A nanobody against a Bacillota anti-sigma factor antagonist

The target is an anti-sigma factor antagonist from Bacillota: MENKIRISTFDNGLIIKISGELDSYKTLAYKTKIRKEMERSQPLYLIFDFKNLQFLDSAGIGLVLGRYNEVKNYGGEVGVIGLSSYAEKIVKISGLSSVIGIYKSLAQFKKEVEVKNG

The starting nanobody is: QVQLQESGGGLVQPGGSLRLSCAASGSSSPMDIDGWYRQDPGKGRELVALIFKDGGDLYAGSVKGRFTISRDNAKNTVYLEMSSLKPEDTAVYYCNAIEFDSRDKAKIFWGQGTQVTVSS

Predicted starting complex, target first:
């Protein structure tokens, strides 16, 4: 599976799709790319799409939580879609679901958070 | 087998300070994510603070500026320094540790909890 990142927009949010696996070099590069897009569009919502992520580990969680730290200063929200059933269980049992919203799709995210501005 | 043991809880007056410790046994290396959570009776556990293996941290808004999480890797111990304590901080505090592996699997460890009571 090829390692890459794709960032696209919806209404007042960004969709961040990550494929393959993460390491410290890719995590730093991806963080920089995501921050650049956040500065340009100032999104209220960030959705990480992990459907094609090879596995969820501390690098992936750290990338999400770092962005949560950044958006919470202006009332933003971070969600994750495309988690396996096992990864969802890990996030819920660990208590991380208190800061990271878990959704099955972008459509579900939009419905549940009642996206107000586009 | 990793086991987590909290200590340092107790009764303290408003405005006071406490230091919680979470000692990990059965592991020679730091966990990927260490954290503190707290729980009121009849409610779910809420996040207080996290510290990542690489040093980043995250705090709940209600404790930011008052609490500090840190880790001493030589002692395999995670700390929560609590200051300017309020009655709202009264809860059972749990430490938590997460160790990920390369196959989308994690081991999750919880301590047994330590009571913090803030009252006159």
């Amino acid at each position: 599976m090829e390692n890459k990142i794709r960032i696209s927009t919806f209404d007042n949010g960004l969709i961040i799709k990550i494929s393959g696996e993460l390491d410290s070099y890719k995590t730093l590069a991806y963080k920089t790319k995501i921050r650049k897009e956040m500065e340009r569009s100032q999104p209220l919502y960030l959705i990480f799409d992990f459907k094609n992520l090879q596995f969820l580990d501390s690098a992936g969680i750290g990338l999400v939580l770092g962005r949560y730290n950044e958006v919470k200063n202006y009332g933003g929200e971070v969600g994750v879609i495309g988690l396996s059933s096992y990864a969802e269980k890990i996030v819920k049992i660990s208590g991380l679901s208190s800061v990271i919203g878990i959704y099955k799709s972008l459509a579900q995210f939009k419905k549940e958070v009642e996206v107000k501005n586009g | 087998q990793v086991q987590l043991q909290e200590s340092g809880g107790g009764l303290v007056q408003p405005g006071g300070s406490l230091r919680l410790s979470c000692a990990a046994s059965g592991s020679s290396s730091p966990m990927d994510i260490d954290g503190w959570y707290r729980q009121d009776p009849g409610k779910g556990r809420e996040l207080v603070a996290l510290i990542f293996k690489d040093g980043g941290d995250l705090y709940a808004g209600s404790v930011k500026g008052r609490f500090t999480i840190s880790r001493d890797n030589a002692k395999n111990t995670v700390y929560l320094e609590m200051s300017s304590l309020k009655p709202e901080d009264t809860a059972v505090y749990y430490c938590n540790a997460i160790e990920f592996d390369s196959r989308d699997k994690a081991k999750i460890f919880w301590g047994q909890g330590t009571q913090v009571t803030v009252s006159s």

Residues are numbered sequentially along each chain, not by an antibody scheme. Every structure and effect on binding described here comes from computation, not experiment.

The binder covers a largely helical, hydrophobic surface. Its CDR1 residue Ile33 meets target Ile61, while CDR2 residues Leu50, Phe52 and Leu58 rest on target Leu96, Gly62 and Leu65, respectively. CDR3 runs from the target loop at Phe55 to the helix bearing Tyr86, Ile90, Ile93 and Ser94. In the framework, binder Tyr37 hydrogen-bonds to the backbone of target Ser94. Each trial modifies the best design so far, called the parent.

In trial 1, A106P gives a predicted loss in affinity. Binder Ala106, in CDR3, packs against target Ile90 and makes a backbone hydrogen bond to target Tyr86. The variant cannot be placed with confidence. Proline lacks an amide hydrogen and restricts the backbone, either of which could disturb this close fit.

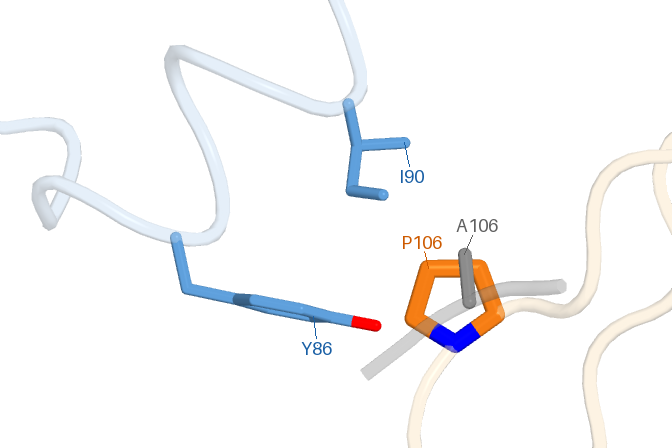
A106P beside target Tyr86 and Ile90, with the old side chain gray, the new one orange and target residues blue. Dashes in these pictures mark polar contacts in a single prediction; the description keeps to bonds found in a majority of the models.

Once D104P+K105P is introduced in trial 2, the binder is predicted to be neither tighter nor weaker. In the parent, CDR3 residues Asp104 and Lys105 lie against target Phe55 and Tyr86, respectively. Both prolines now contact Tyr86, so their rings may compensate for what is lost. The parent is kept.

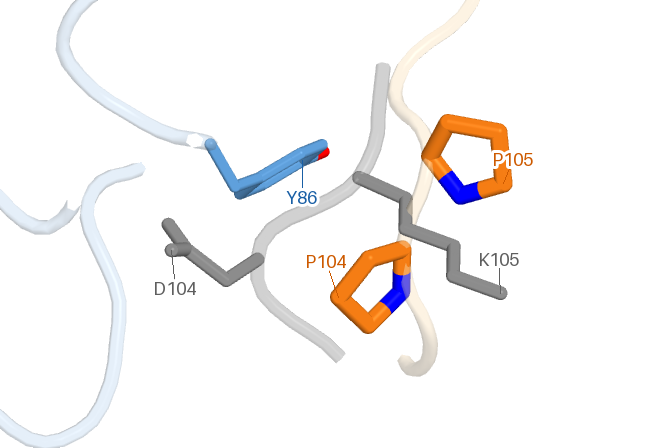
D104P+K105P near target Tyr86, with the old binder laid onto the new pose.

Carrying L58M+A106L in trial 3, the binder is expected to bind far worse than the parent. Binder Leu58 originally touches target Leu65 and Asn69, and Ala106 fits against target Ile90. No reliable pose emerges. Flexible methionine may pack less firmly and leucine may crowd the Ala106 site, but their effects cannot be separated.

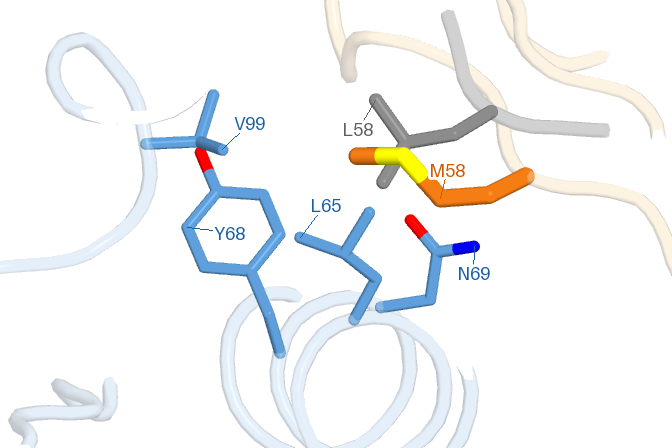
L58M among target Leu65, Tyr68, Asn69 and Val99.

Introduced in trial 4, F100I+A106P produces a large computed loss in binding and leaves the pose uncertain. The CDR3 ring of Phe100 spans target Leu56, Asp57, Ser58 and Ile61, a patch that isoleucine probably covers less well. A106P alone costs less, suggesting that F100I adds to the damage.

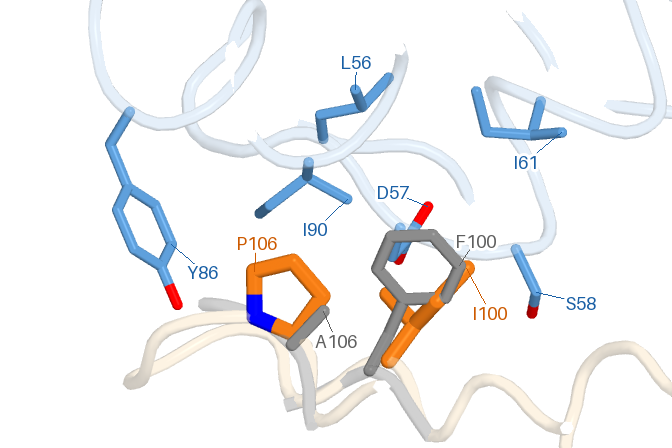
F100I+A106P laid onto the parent's pose, near target Leu56, Asp57, Ser58, Ile61, Tyr86 and Ile90.

Trial 5, N96V, shows a large predicted drop in affinity. Binder Asn96, at the base of CDR3, only grazes target Ser94, and the variant has no dependable pose. So slight a contact does not explain the loss; the polar amide may help support the loop.

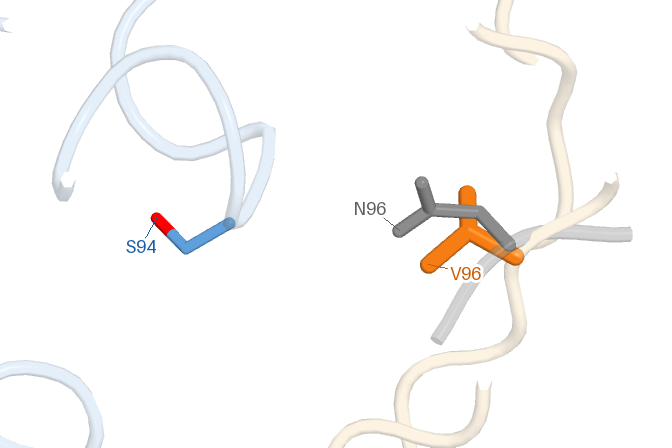
N96V beside target Ser94.

With R103F in trial 6, the nanobody becomes a much weaker binder in the model. Its CDR3 residue Arg103 merely brushes target Phe55. Two aromatic rings might in principle pack together here, but no convincing pose results, and the old contact offers little explanation.

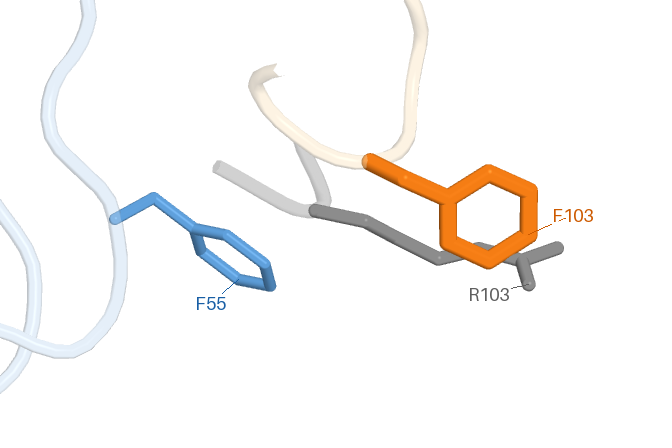
R103F beside target Phe55.

Bearing K105E in trial 7, the binder is predicted to bind worse than the parent. Binder Lys105 lies along target Tyr86, whereas the variant's placement is unresolved. Proline is tolerated here in trial 2, so a positive charge seems dispensable. A carboxylate may simply be a poor neighbour for the aromatic ring.

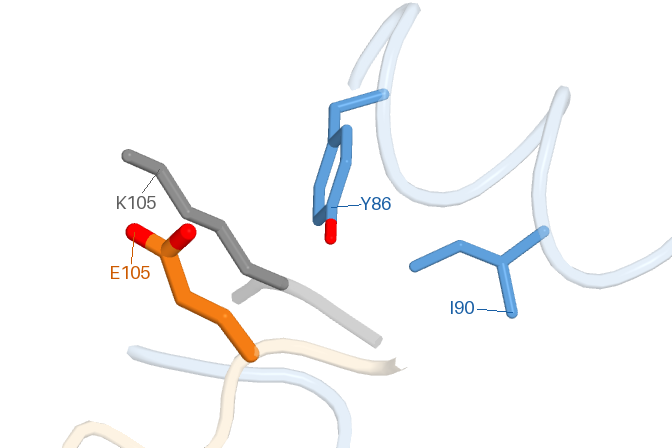
K105E near target Tyr86 and Ile90.

In trial 8, S102G+A106L lowers the computed binding and yields no trustworthy pose. Binder Ser102 has only marginal contact with target Phe55, while Ala106 sits against target Tyr86 and Ile90. Glycine could loosen CDR3 and leucine could overfill its site, but neither is tested alone.

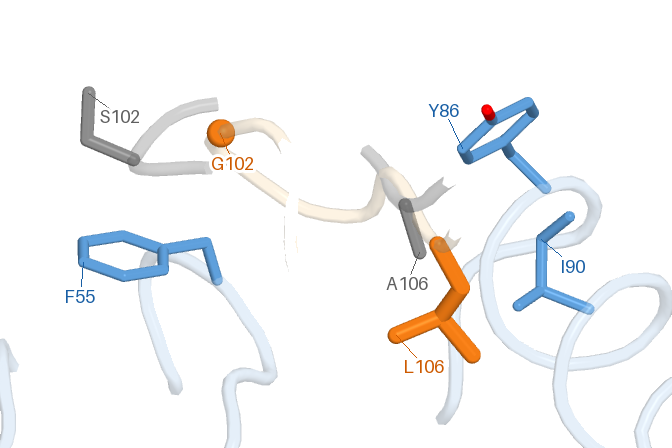
S102G+A106L near target Phe55, Tyr86 and Ile90.

The trial 9 variant, D57G+D104G, is predicted to lose affinity. Binder Asp57, in CDR2, has no lasting target contact, and binder Asp104 rests on target Phe55. The new arrangement is uncertain. Since Asp104 can be replaced in trial 2, added loop flexibility is a plausible cause, though either glycine could be responsible.

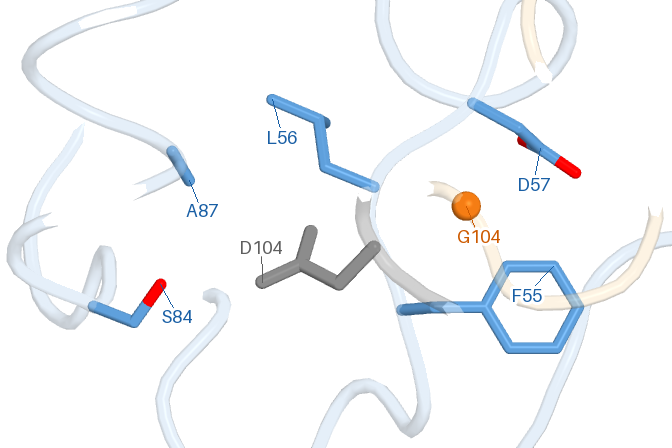
D104G laid onto the parent's pose, near target Phe55, Leu56, Asp57, Ser84 and Ala87.

When I108D is introduced in trial 10, the modelled binder becomes much weaker and has no clear pose. Binder Ile108, in CDR3, nestles against target Ile90, Ile93 and Ser94. Aspartate probably both removes hydrophobic packing and brings a charge to a surface that cannot replace its surrounding water.

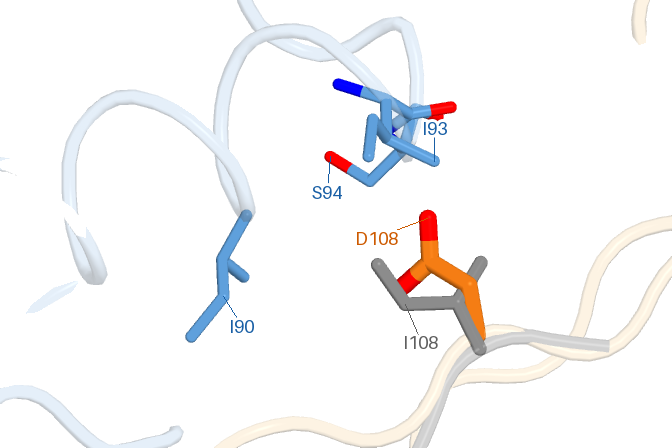
I108D laid onto the parent's pose, beside target Ile90, Ile93 and Ser94.

Carrying L58I in trial 11, the binder is expected to bind less well than the parent. Binder Leu58 reaches target Leu65 and Asn69, but the isomer gives no firm placement. Hydrophobicity hardly changes, so shape is the likelier cause: isoleucine branches closer to the backbone.

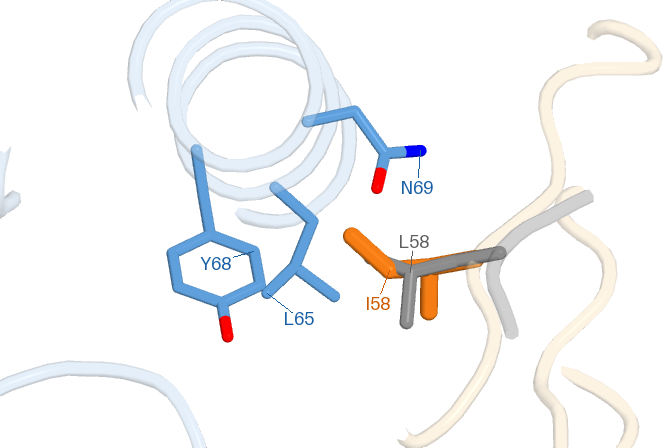
L58I beside target Leu65, Tyr68 and Asn69.

In trial 12, D101S produces a predicted gain in binding. Neither aspartate nor serine at this CDR3 position touches the target consistently, and binder Ile108 even loses its contact with target Ile90. The contacts do not explain the gain, which may reflect removal of a charge or a change in loop shape. This variant becomes the parent.

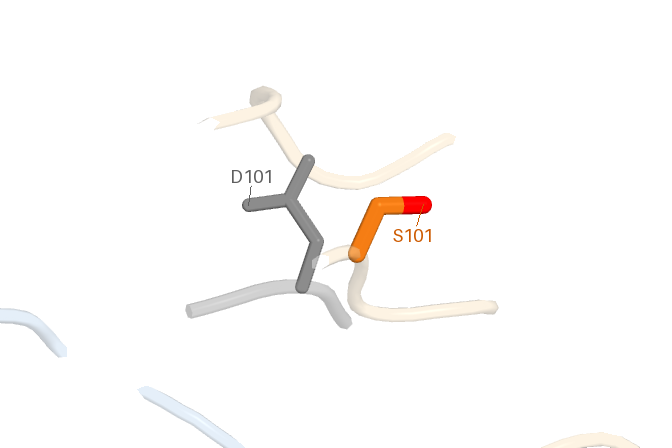
D101S, with no target residue close enough to be drawn.

Trial 13, L50K+I98S, brings a large computed loss in affinity. Binder Leu50 contacts target Leu96, and binder Ile98, in CDR3, contacts target Ser94. The variant finds no credible pose. A charge at one hydrophobic position and a small polar group at the other probably undermine packing, in unknown proportions.

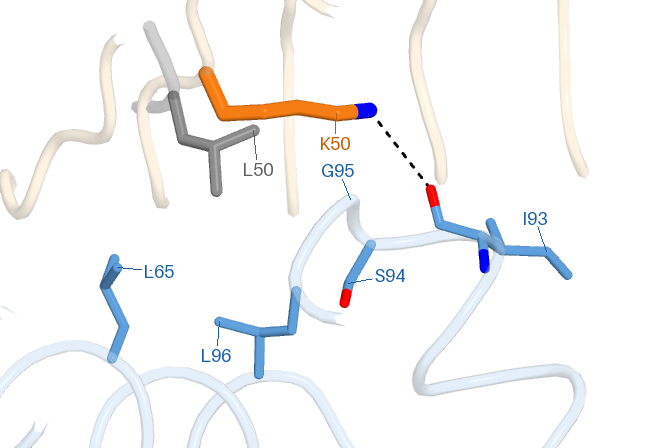
L50K among target Leu65, Ile93, Ser94, Gly95 and Leu96.

Once A106P is introduced into the current parent in trial 14, the binder is predicted to be much weaker. Again the pose is uncertain, and the contacts of binder Ala106 with target Tyr86 and Ile90 are no longer assured. Proline thus appears unsuitable with either residue at binder position 101.

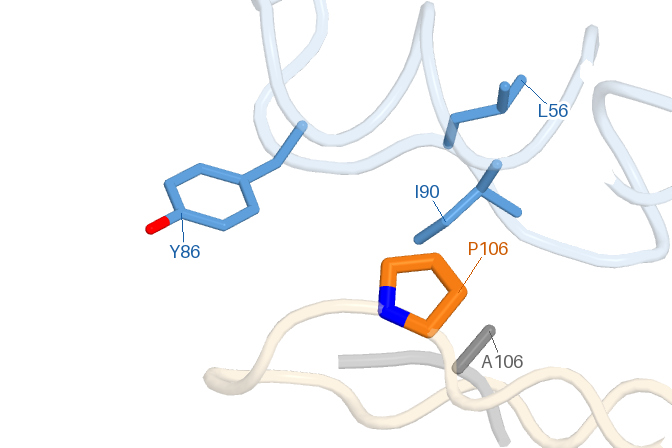
A106P near target Leu56, Tyr86 and Ile90.

With L58F+E99F in trial 15, the binder is expected to bind far better than the parent. Binder Phe58 keeps the contact with target Leu65 and exchanges target Asn69 for Tyr68, a plausible aromatic partner. Binder position 99, in CDR3, makes no steady target contact before or after. Elsewhere, binder Leu47 gains a backbone hydrogen bond to target Ser98, binder Phe52 shifts from target Leu65 to Ile61, and binder Phe100 reaches target Ile90. The interface seems to resettle, but neither replacement can be credited alone. Both are carried forward.

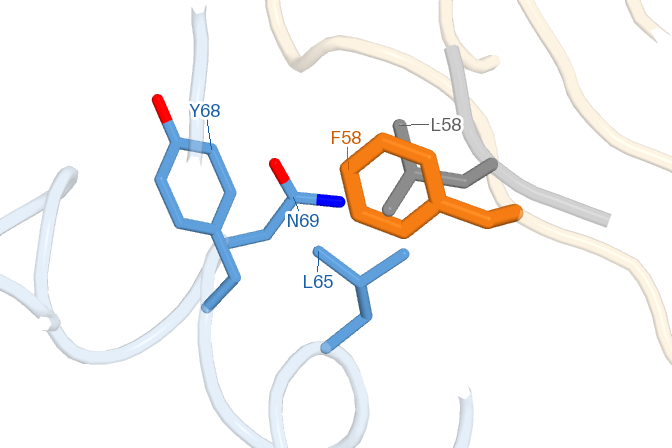
L58F beside target Leu65, Tyr68 and Asn69.

Introduced in trial 16, D104N produces no net change in predicted binding. In this parent, binder Asp104 only skims target Tyr86. Asparagine hydrogen-bonds to the backbone of target Gln54 and Leu56, packs against target Phe55 and Tyr86, and makes a backbone hydrogen bond to the latter. These additions may only repay the cost of shedding water. The parent is kept.

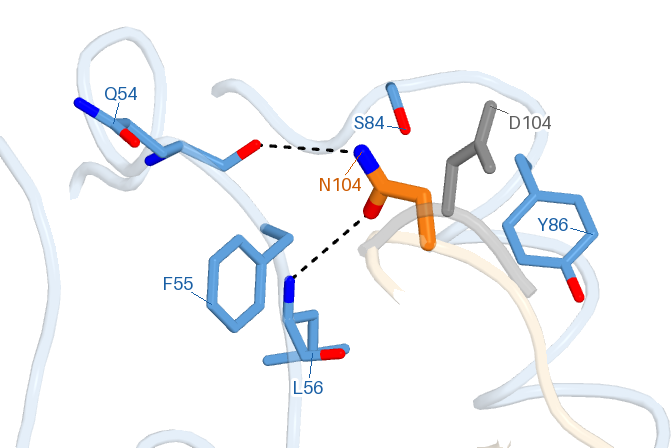
D104N among target Gln54, Phe55, Leu56, Ser84 and Tyr86.

The best design carries D101S+L58F+E99F, has a confidently modelled interface, and is predicted to bind far better than the start: QVQLQESGGGLVQPGGSLRLSCAASGSSSPMDIDGWYRQDPGKGRELVALIFKDGGDFYAGSVKGRFTISRDNAKNTVYLEMSSLKPEDTAVYYCNAIFFSSRDKAKIFWGQGTQVTVSS

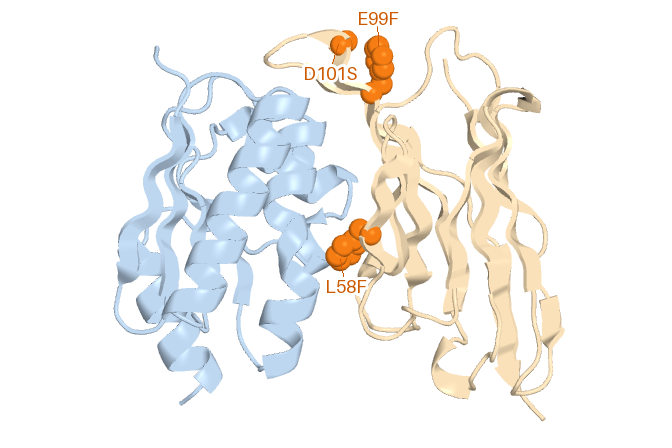
The final complex, with the target pale blue, the binder pale orange and the changed side chains as orange spheres.

The predictions favor hydrophobic side chains fitted closely to this target's helices. On the binder, that means Ile108 against target Ile90, Ile93 and Ser94, and a small residue such as Ala106 beside target Tyr86 and Ile90. Evidence from paired replacements also supports binder Phe100 across the target patch from Leu56 to Ile61, Leu50 on target Leu96, Ile98 on target Ser94, and Phe58 on target Leu65 and Tyr68, the last together with Phe99. Binder Tyr37 and Trp110 add hydrogen bonds to the target backbone, although neither is varied.

The predictions also favor binder Ser101 and the retention of Asn96 and Arg103, despite their scant contacts, while binder position 104 allows some variation. The binder changes to avoid are proline and probably leucine at 106, acidic side chains at 105 or 108, isoleucine at 58, and charged or polar replacements of the hydrophobic pair at 50 and 98.